# A nanobody against a Cuniculiplasma TPR protein

The surface this nanobody covers is mostly helical, with hydrophobic side chains set among charged ones and a short loop alongside. It belongs to a TPR repeat-containing protein from Cuniculiplasma, and the sequence may represent just one domain.

Target: MGFLSLRRNRTKSAVVNLESENDRIEPYMVKVLEKDHEKRTMNYEKNSSLAYEYVSSSLILAEVYAKIGKMDDARKLLDSSKNEIDKIESVEKRNTMETLYGKVEKRIH

Starting nanobody: QVQLVESGGGLVQVGGSLRLSCVVSGSVNFIISIGWYRQAPGKRREMVADIFQFGITYYAGSVKGRFTISRDNAKKTSYLQMNNVKPEDTGVYYCRLGSLDSYWGQGTQVTVSS

Folding the sequences together gives this model.
């Protein structure tokens, strides 16, 4: 294999390319989600009842960072959102965020 | 188990309007965005418009000001309003649902004729 560790045969490469194309995180997605998270953070700083918007935007951005290999940035967002989940008033929304938190955490390891 | 069904495609004259719909069925834990992509023959699939969880929209430069994306969360439906269509807008339009995974519809043909 003197090359990338993934796989060595042309059929395998073609399959990987198709999956990458269908699941690709486009640069615009990262930029939009960063701006959204910044807005939700500022809103939460001004209004403590907006924990769900803050946590949701944080975990979404963390997931995207993890998918593009920015693991340290993803971990920072995960850590900063952890203690804020308990502040989500809606039980249903809080449970959803706890589930999403776990899925993102698993991806980062 | 998640399915996306596009509709509303067809033949439209240059300068005309067309509205595409994408209905999401099945269970999706979490939605990041719902978007529209298109592919012309011999070209790569390209993003047209995307609408994110809290309402932020993003458009390709070629459609900005002419197309509007929206969604109805209760109906689990995304809409693409195409106004002032041009021959360059011809192609197969695909709905994409971004979650922890990506889901795609089968596509609907839009053909712009003079």
């Amino acid at each position: 294999m003197g090359f990338l560790s993934l796989r060595r045969n042309r059929t395998k490469s073609a399959v990987v390319n198709l999956e990458s194309e269908n699941d690709r995180i486009e640069p615009y997605m990262v930029k939009v989600l960063e701006k959204d998270h910044e807005k939700r953070t500022m809103n939460y700083e001004k209004n403590s009842s907006l924990a769900y918007e803050y946590v949701s935007s944080s975990l979404i951005l963390a997931e995207v960072y993890a998918k593009i290999g920015k693991m340290d940035d993803a971990r920072k967002l995960l850590d900063s959102s952890k203690n804020e989940i308990d502040k989500i008033e809606s039980v249903e929304k809080r449970n959803t965020m706890e589930t999403l938190y776990g899925k993102v955490e698993k991806r980062i390891h | 188990q998640v399915q996306l069904v596009e509709s509303g495609g067809g033949l439209v004259q240059v300068g005309g309007s067309l509205r595409l719909s994408c209905v999401v069925s099945g269970s999706v834990n979490f939605i990041i965005s719902i978007g529209w992509y298109r592919q012309a023959p011999g070209k790569r699939r390209e993003m047209v418009a995307d609408i994110f969880q809290f309402g932020i929209t993003y458009y390709a430069g070629s459609v900005k000001g002419r197309f509007t994306i929206s969604r109805d969360n209760a109906k689990k439906t995304s809409y693409l309003q195409m106004n002032n269509v041009k021959p360059e807008d011809t192609g197969v339009y695909y709905c994409r649902l971004g979650s922890l995974d990506s889901y795609w519809g089968q596509g609907t043909q839009v053909t712009v004729s003079s």

Nothing here is measured: all structures and effects on binding are a model's predictions. Numbering is sequential along each chain, not by an antibody scheme.

Each mutant is made from the running best, initially the starting nanobody, and compared with it. Mutated residues belong to the binder, and their contact partners to the target. Note that both chains start with a leucine at position 100.

## Mutant 1

Tyr58→Glu replaces a CDR2 ring lying against target Tyr28 and Val32. Leu100→Gln replaces a CDR3 residue that touches target Glu63, Leu100 and Lys103 and hydrogen-bonds through its backbone to Lys67. Predicted binding is greatly impaired. No reliable pose emerges, perhaps because two packing side chains become much more polar.

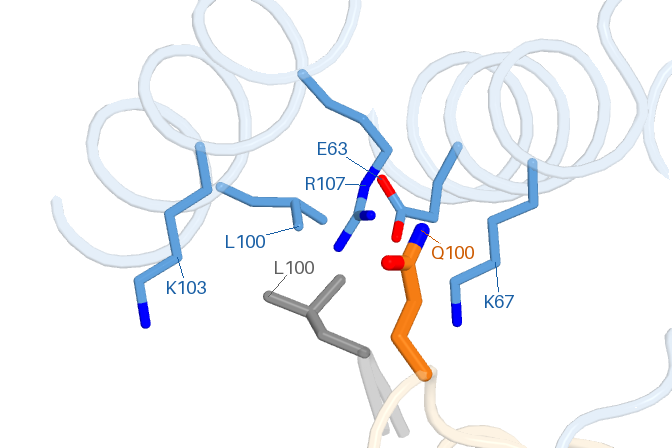
Leu100→Gln near target Glu63, Lys67 and Leu100, with the old side chain gray, the new orange and target residues blue. Throughout, dashed lines are the polar contacts of just the one model drawn; the text goes by what most predictions agree on, which may be fewer bonds.

## Mutant 2

Phe54→Met removes a CDR2 ring contacting target Arg40, Tyr52, Glu53 and Ser56; Ser99→Phe enlarges a CDR3 residue grazing Lys67. The computed binding call is a large loss. Met54 now meets Asp36, and Phe99 reaches Met29, Leu33 and Val64. The binder shifts, however, losing hydrogen bonds to target Tyr28 and Ser56, which may outweigh the added packing.

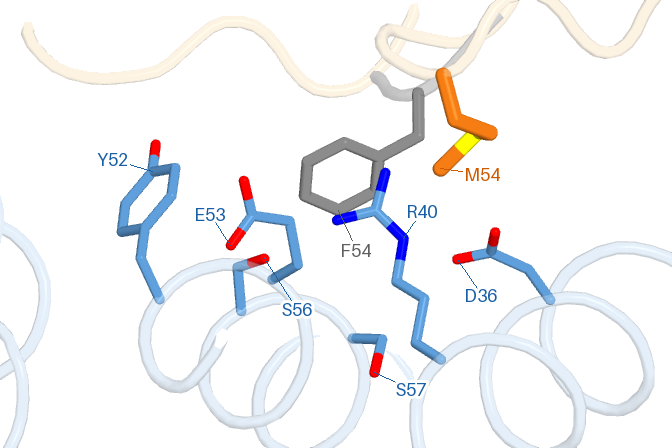
Phe54→Met beside target Asp36, Arg40 and Tyr52.

## Mutant 3

Phe30→His alters the CDR1 contact with target Ile60 and Leu100, while Tyr58→Gly removes the ring against Tyr28 and Val32. The prediction says to drop this mutant: it binds far worse. It has no dependable placement, plausibly because two hydrophobic patches lose cover together.

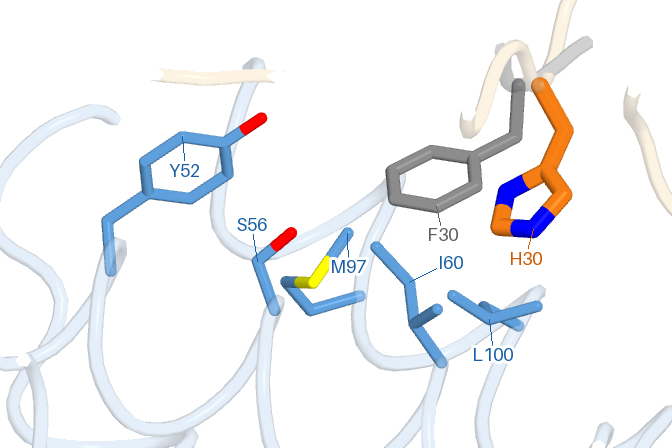
Phe30→His beside target Ile60 and Leu100.

## Mutant 4

Phe30→Gly deletes the same CDR1 ring, and Gln53→Leu replaces a CDR2 residue that hydrogen-bonds to target Ser56 and touches Ile60. The mutant is expected to bind far less avidly than the running best. In a shifted pose, both new residues only brush the target, suggesting that Ile60 needs closer cover.

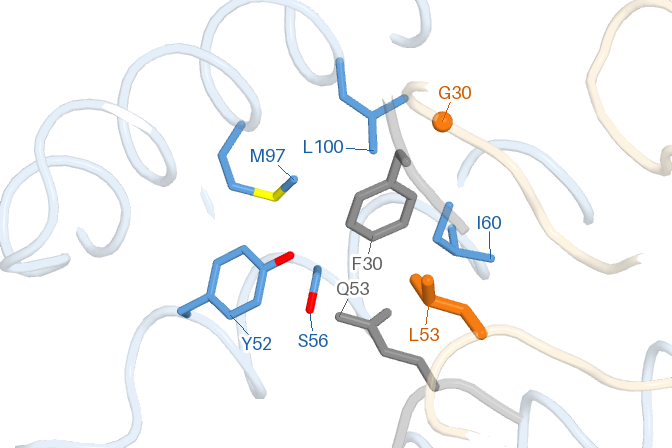
Phe30→Gly and Gln53→Leu around target Ser56 and Ile60.

## Mutant 5

Phe30→Met comes with Asp50→Ile, at a CDR2 hydrogen bond to target Tyr28, and Arg96→Phe, at a faint CDR3 contact with Met29. Modelled binding drops. The binder docks differently: Met30 meets Tyr52, Thr96 and Met97, while Ile50 and Phe96 gather at Val16. Losing the hydrogen bond may help release the original pose.

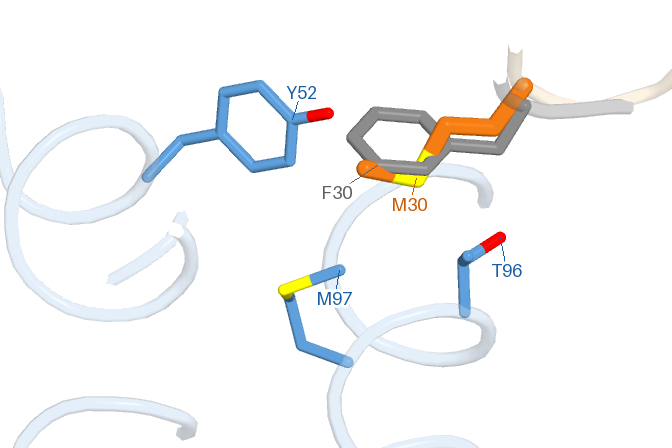
Phe30→Met with target Tyr52, Thr96 and Met97.

## Mutant 6

Asn29→Ser changes a CDR1 residue skimming target Thr96 and Lys103; Gln53→Pro replaces the partner of Ser56. The mutant shows sharply reduced predicted binding. There is no trustworthy pose to inspect, but proline lacks the hydrogen-bonding amide and may constrain CDR2.

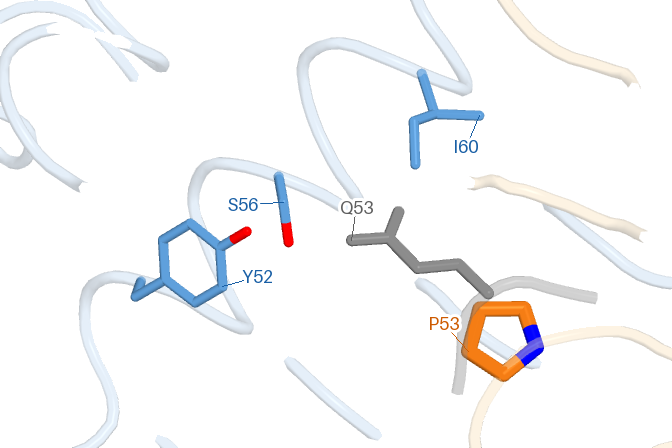
Gln53→Pro beside target Tyr52, Ser56 and Ile60.

## Mutant 7

Phe30→Met and Leu100→Ile change two side chains resting on target Leu100. Predicted binding is impaired. Met30 retains the ring's partners, but Ile100 keeps only the backbone bond to Lys67, and binder Gln53 loses Ser56. Shape apparently matters even when hydrophobic character is preserved.

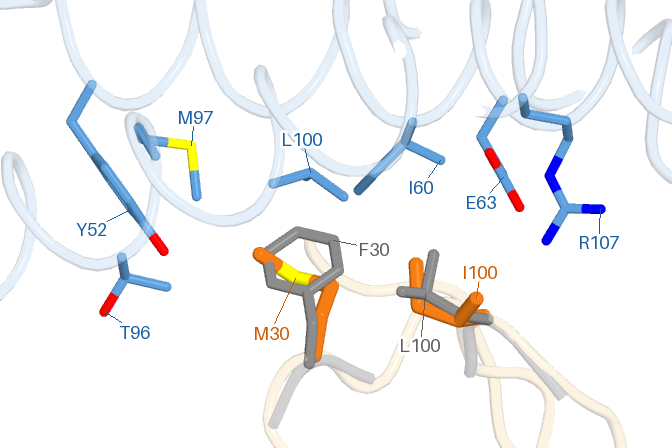
Leu100→Ile and Phe30→Met around target Ile60, Glu63 and Leu100.

## Mutant 8

Asn29→Ser returns with Phe54→Leu, at the ring against target Arg40 and Glu53, and Ser102→Glu, at a light CDR3 contact with Asn22 and Asp23. The computed call is a large loss, with no convincing pose. Either losing the flat ring or placing an acid near target Asp23 could contribute.

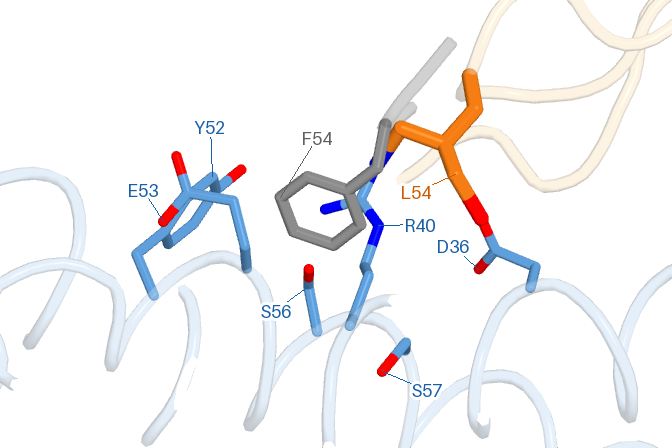
Phe54→Leu beside target Arg40, Tyr52 and Glu53.

## Mutant 9

Phe30→Tyr adds a hydroxyl by target Ile60 and Leu100. Phe52→Trp enlarges a CDR2 ring nestled among Tyr28, Met29, Val32 and Leu33. This mutant is dropped, being predicted to bind far worse. Its placement is uncertain; these sites may lack room for bigger aromatics.

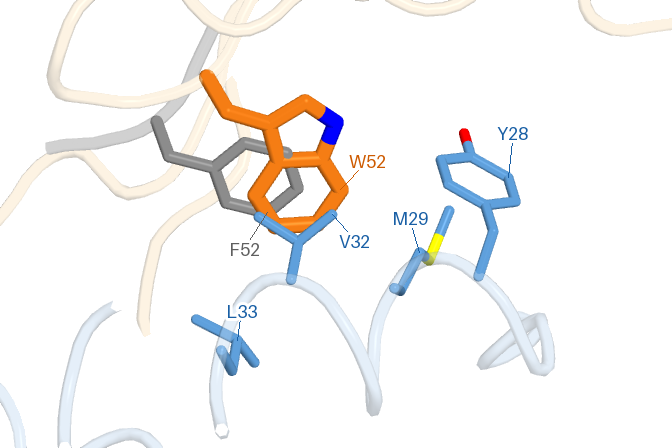
Phe52→Trp among target Tyr28, Met29, Val32 and Leu33.

## Mutant 10

Gln53→Val removes the amide bonded to target Ser56, and Leu100→Phe enlarges the side chain against target Glu63, Leu100 and Lys103. The mutant is expected to bind far less avidly than the running best. Without a credible pose, contacts cannot tell us which mutation is responsible.

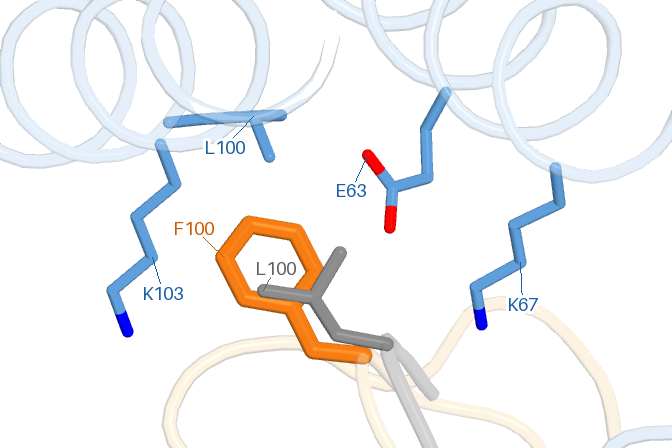
Leu100→Phe near target Glu63, Leu100 and Lys103.

## Mutant 11

Asp50→Asn neutralizes a partner of target Tyr28, Phe54→Ser removes the ring against Arg40, and Arg96→Pro changes a residue grazing Met29. Modelled binding drops steeply, and no pose is well supported. Lost packing and a constrained CDR3 backbone are both possible causes.

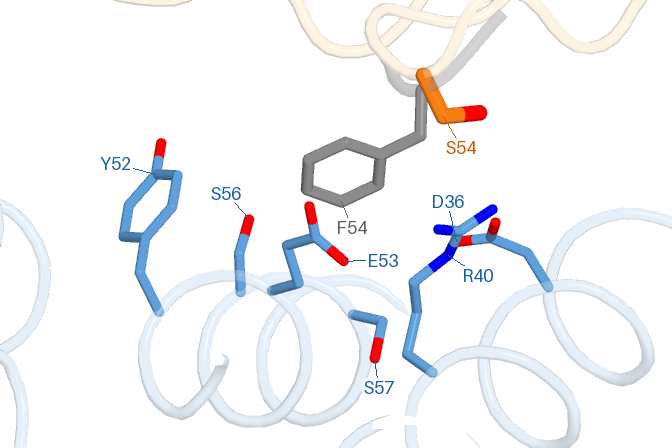
Phe54→Ser beside target Arg40, Tyr52 and Glu53.

## Mutant 12

Phe52→Leu and Tyr58→Trp resize two side chains that share target Tyr28 and Val32. The mutant shows greatly reduced predicted binding. It finds no clear pose, suggesting that the original rings fit this helix in a way that other hydrophobic pairs may not.

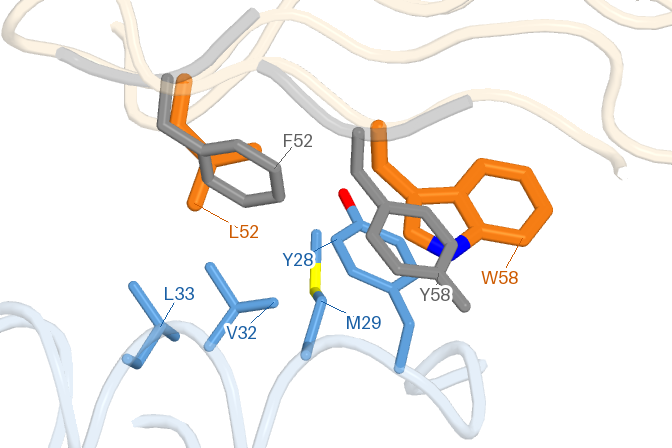
Phe52→Leu and Tyr58→Trp around target Tyr28 and Val32.

## Mutant 13

Leu100→Phe, at the contact with target Glu63, Leu100 and Lys103, now pairs with Ser102→Thr, close to Asn22 and Asp23. This is a keeper, predicted to bind better, and both mutations enter the running best.

Binder Phe100 rests on target Leu100, Thr102 only grazes Asp23, and Gln53 trades its bond to Ser56 for one to Tyr52. These contacts do not readily explain the gain. Since mutant 10 also has Phe100, its effect evidently cannot be judged apart from the accompanying mutation.

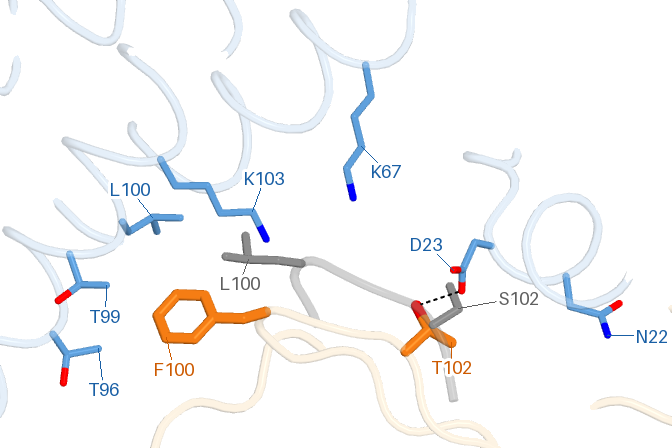
Leu100→Phe and Ser102→Thr with target Asp23, Leu100 and Lys103.

## Mutant 14

Asn29→Ser changes a residue now without steady contact, Gln53→Pro removes the bond to target Tyr52, and Ile56→Leu reshapes a CDR2 contact with Val32 and Asp36. The mutant is expected to bind far less avidly than the running best. The pose shifts, with Leu56 keeping both partners and Pro53 touching Ile60. Packing grows elsewhere, so proline, as in mutant 6, is a plausible but unproven cause.

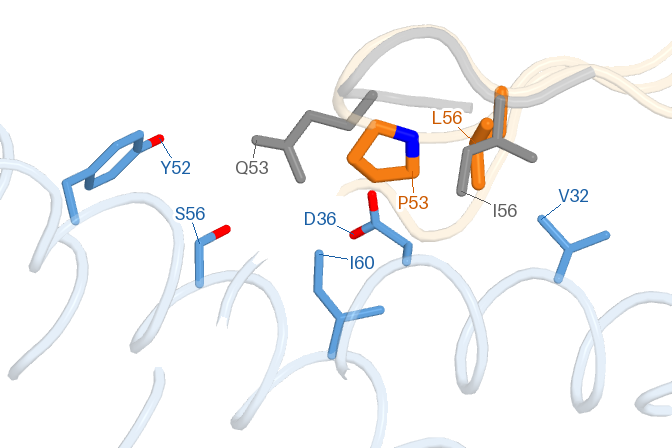
Ile56→Leu and Gln53→Pro with target Val32, Asp36, Tyr52 and Ile60.

## Mutant 15

Ile34→Val in CDR1 joins Gly98→Val and Ser99→Gly in CDR3; none of the old residues steadily touches the target. Modelled binding rises, and all three mutations carry forward.

Val98 now covers target Met29, and the Gly99 backbone hydrogen-bonds to Lys67. As the pose shifts, binder Phe30 gains Glu63 and Ile32 gains Val64, while framework Arg44 leaves the like-charged target Arg24 for Glu21. Better hydrophobic cover and charge pairing probably help, though no single mutation can take the credit.

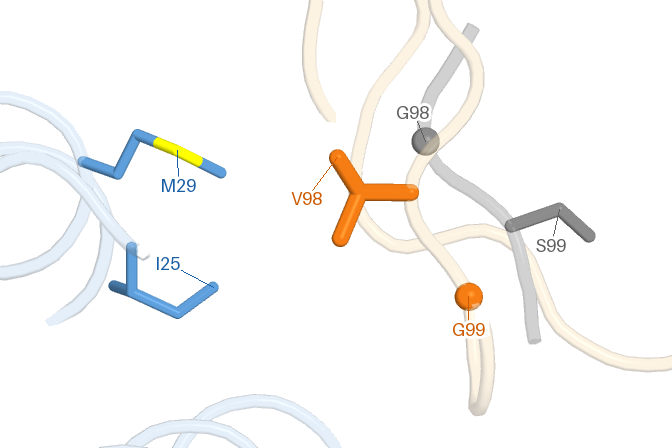
Gly98→Val and Ser99→Gly near target Ile25 and Met29.

## Mutant 16

Phe30→Tyr modifies the ring against target Ile60, Glu63 and Leu100; Gly99→Glu adds an acid where the backbone bonds to Lys67. The mutant shows reduced predicted binding. Tyr30 keeps only target Leu100, and Glu99 scarcely reaches Lys67. An opposite charge nearby seems a poor substitute for a well-placed hydrogen bond.

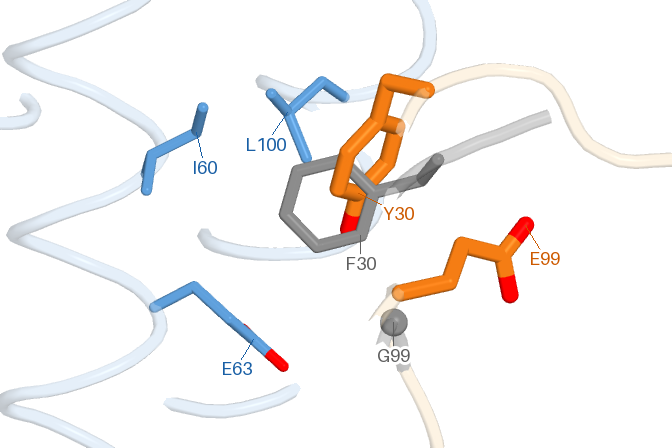
Phe30→Tyr and Gly99→Glu with target Ile60, Glu63 and Leu100.

## Mutant 17

In CDR1, Ile31→Leu changes a residue without steady contact, and Ser33→Asp one that brushes target Met29. Predicted binding is greatly impaired. Leu31 and Asp33 only skim Ile60 and Met29, respectively, while contacts with target Glu21, Ser56 and Arg107 are lost elsewhere. A charge beside hydrophobic Met29 may unsettle the interface.

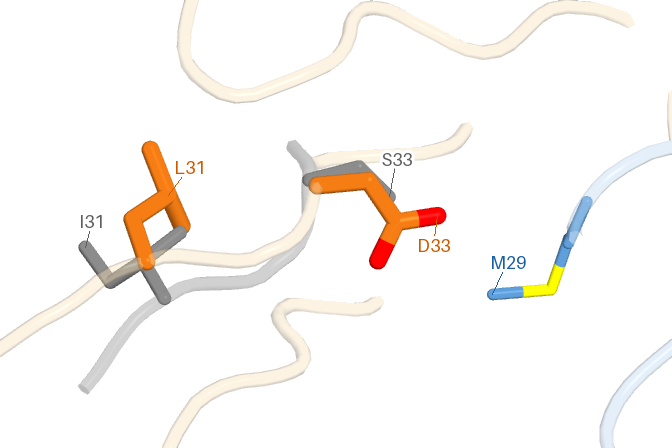
Ser33→Asp and Ile31→Leu with target Met29.

## What this target wants

The overall best is mutant 15, predicted to bind far better than the start. It carries Ile34→Val, Gly98→Val, Ser99→Gly, Leu100→Phe and Ser102→Thr.

Final nanobody: QVQLVESGGGLVQVGGSLRLSCVVSGSVNFIISVGWYRQAPGKRREMVADIFQFGITYYAGSVKGRFTISRDNAKKTSYLQMNNVKPEDTGVYYCRLVGFDTYWGQGTQVTVSS

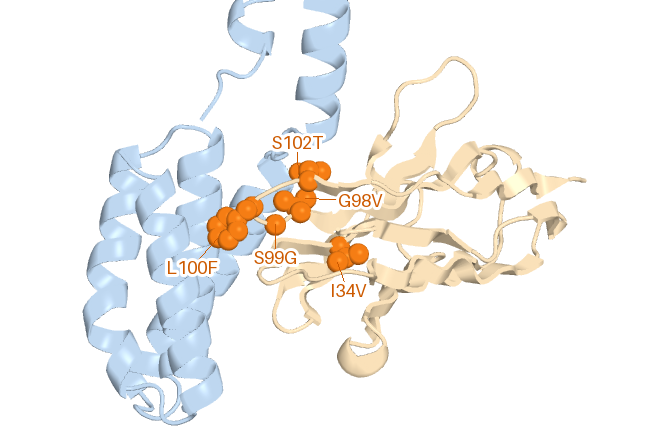
The final complex, with the target pale blue, the binder pale orange and the mutated side chains as orange spheres.

The predictions favor keeping CDR2 intact. Binder Phe52 and Tyr58 supply rings against target Tyr28 and Val32, and Phe54 lies against Arg40 and Glu53. Polar Asp50 and Gln53 hydrogen-bond to target Tyr28 and Ser56, respectively. In CDR1, hydrophobic Phe30 and Ile32 cover target Ile60.

In CDR3, they favor a compact hydrophobic residue at 98 for target Met29, glycine at 99 offering its backbone to Lys67, and phenylalanine at 100 spanning target Glu63, Leu100, Lys103, Val104 and Arg107.

They disfavor mutants that replace binder Phe30, Gln53 or the CDR2 rings, even conservatively, or that put acids at binder positions 33, 99 or 102. Because every mutation comes in combination, these preferences for individual positions remain inferences.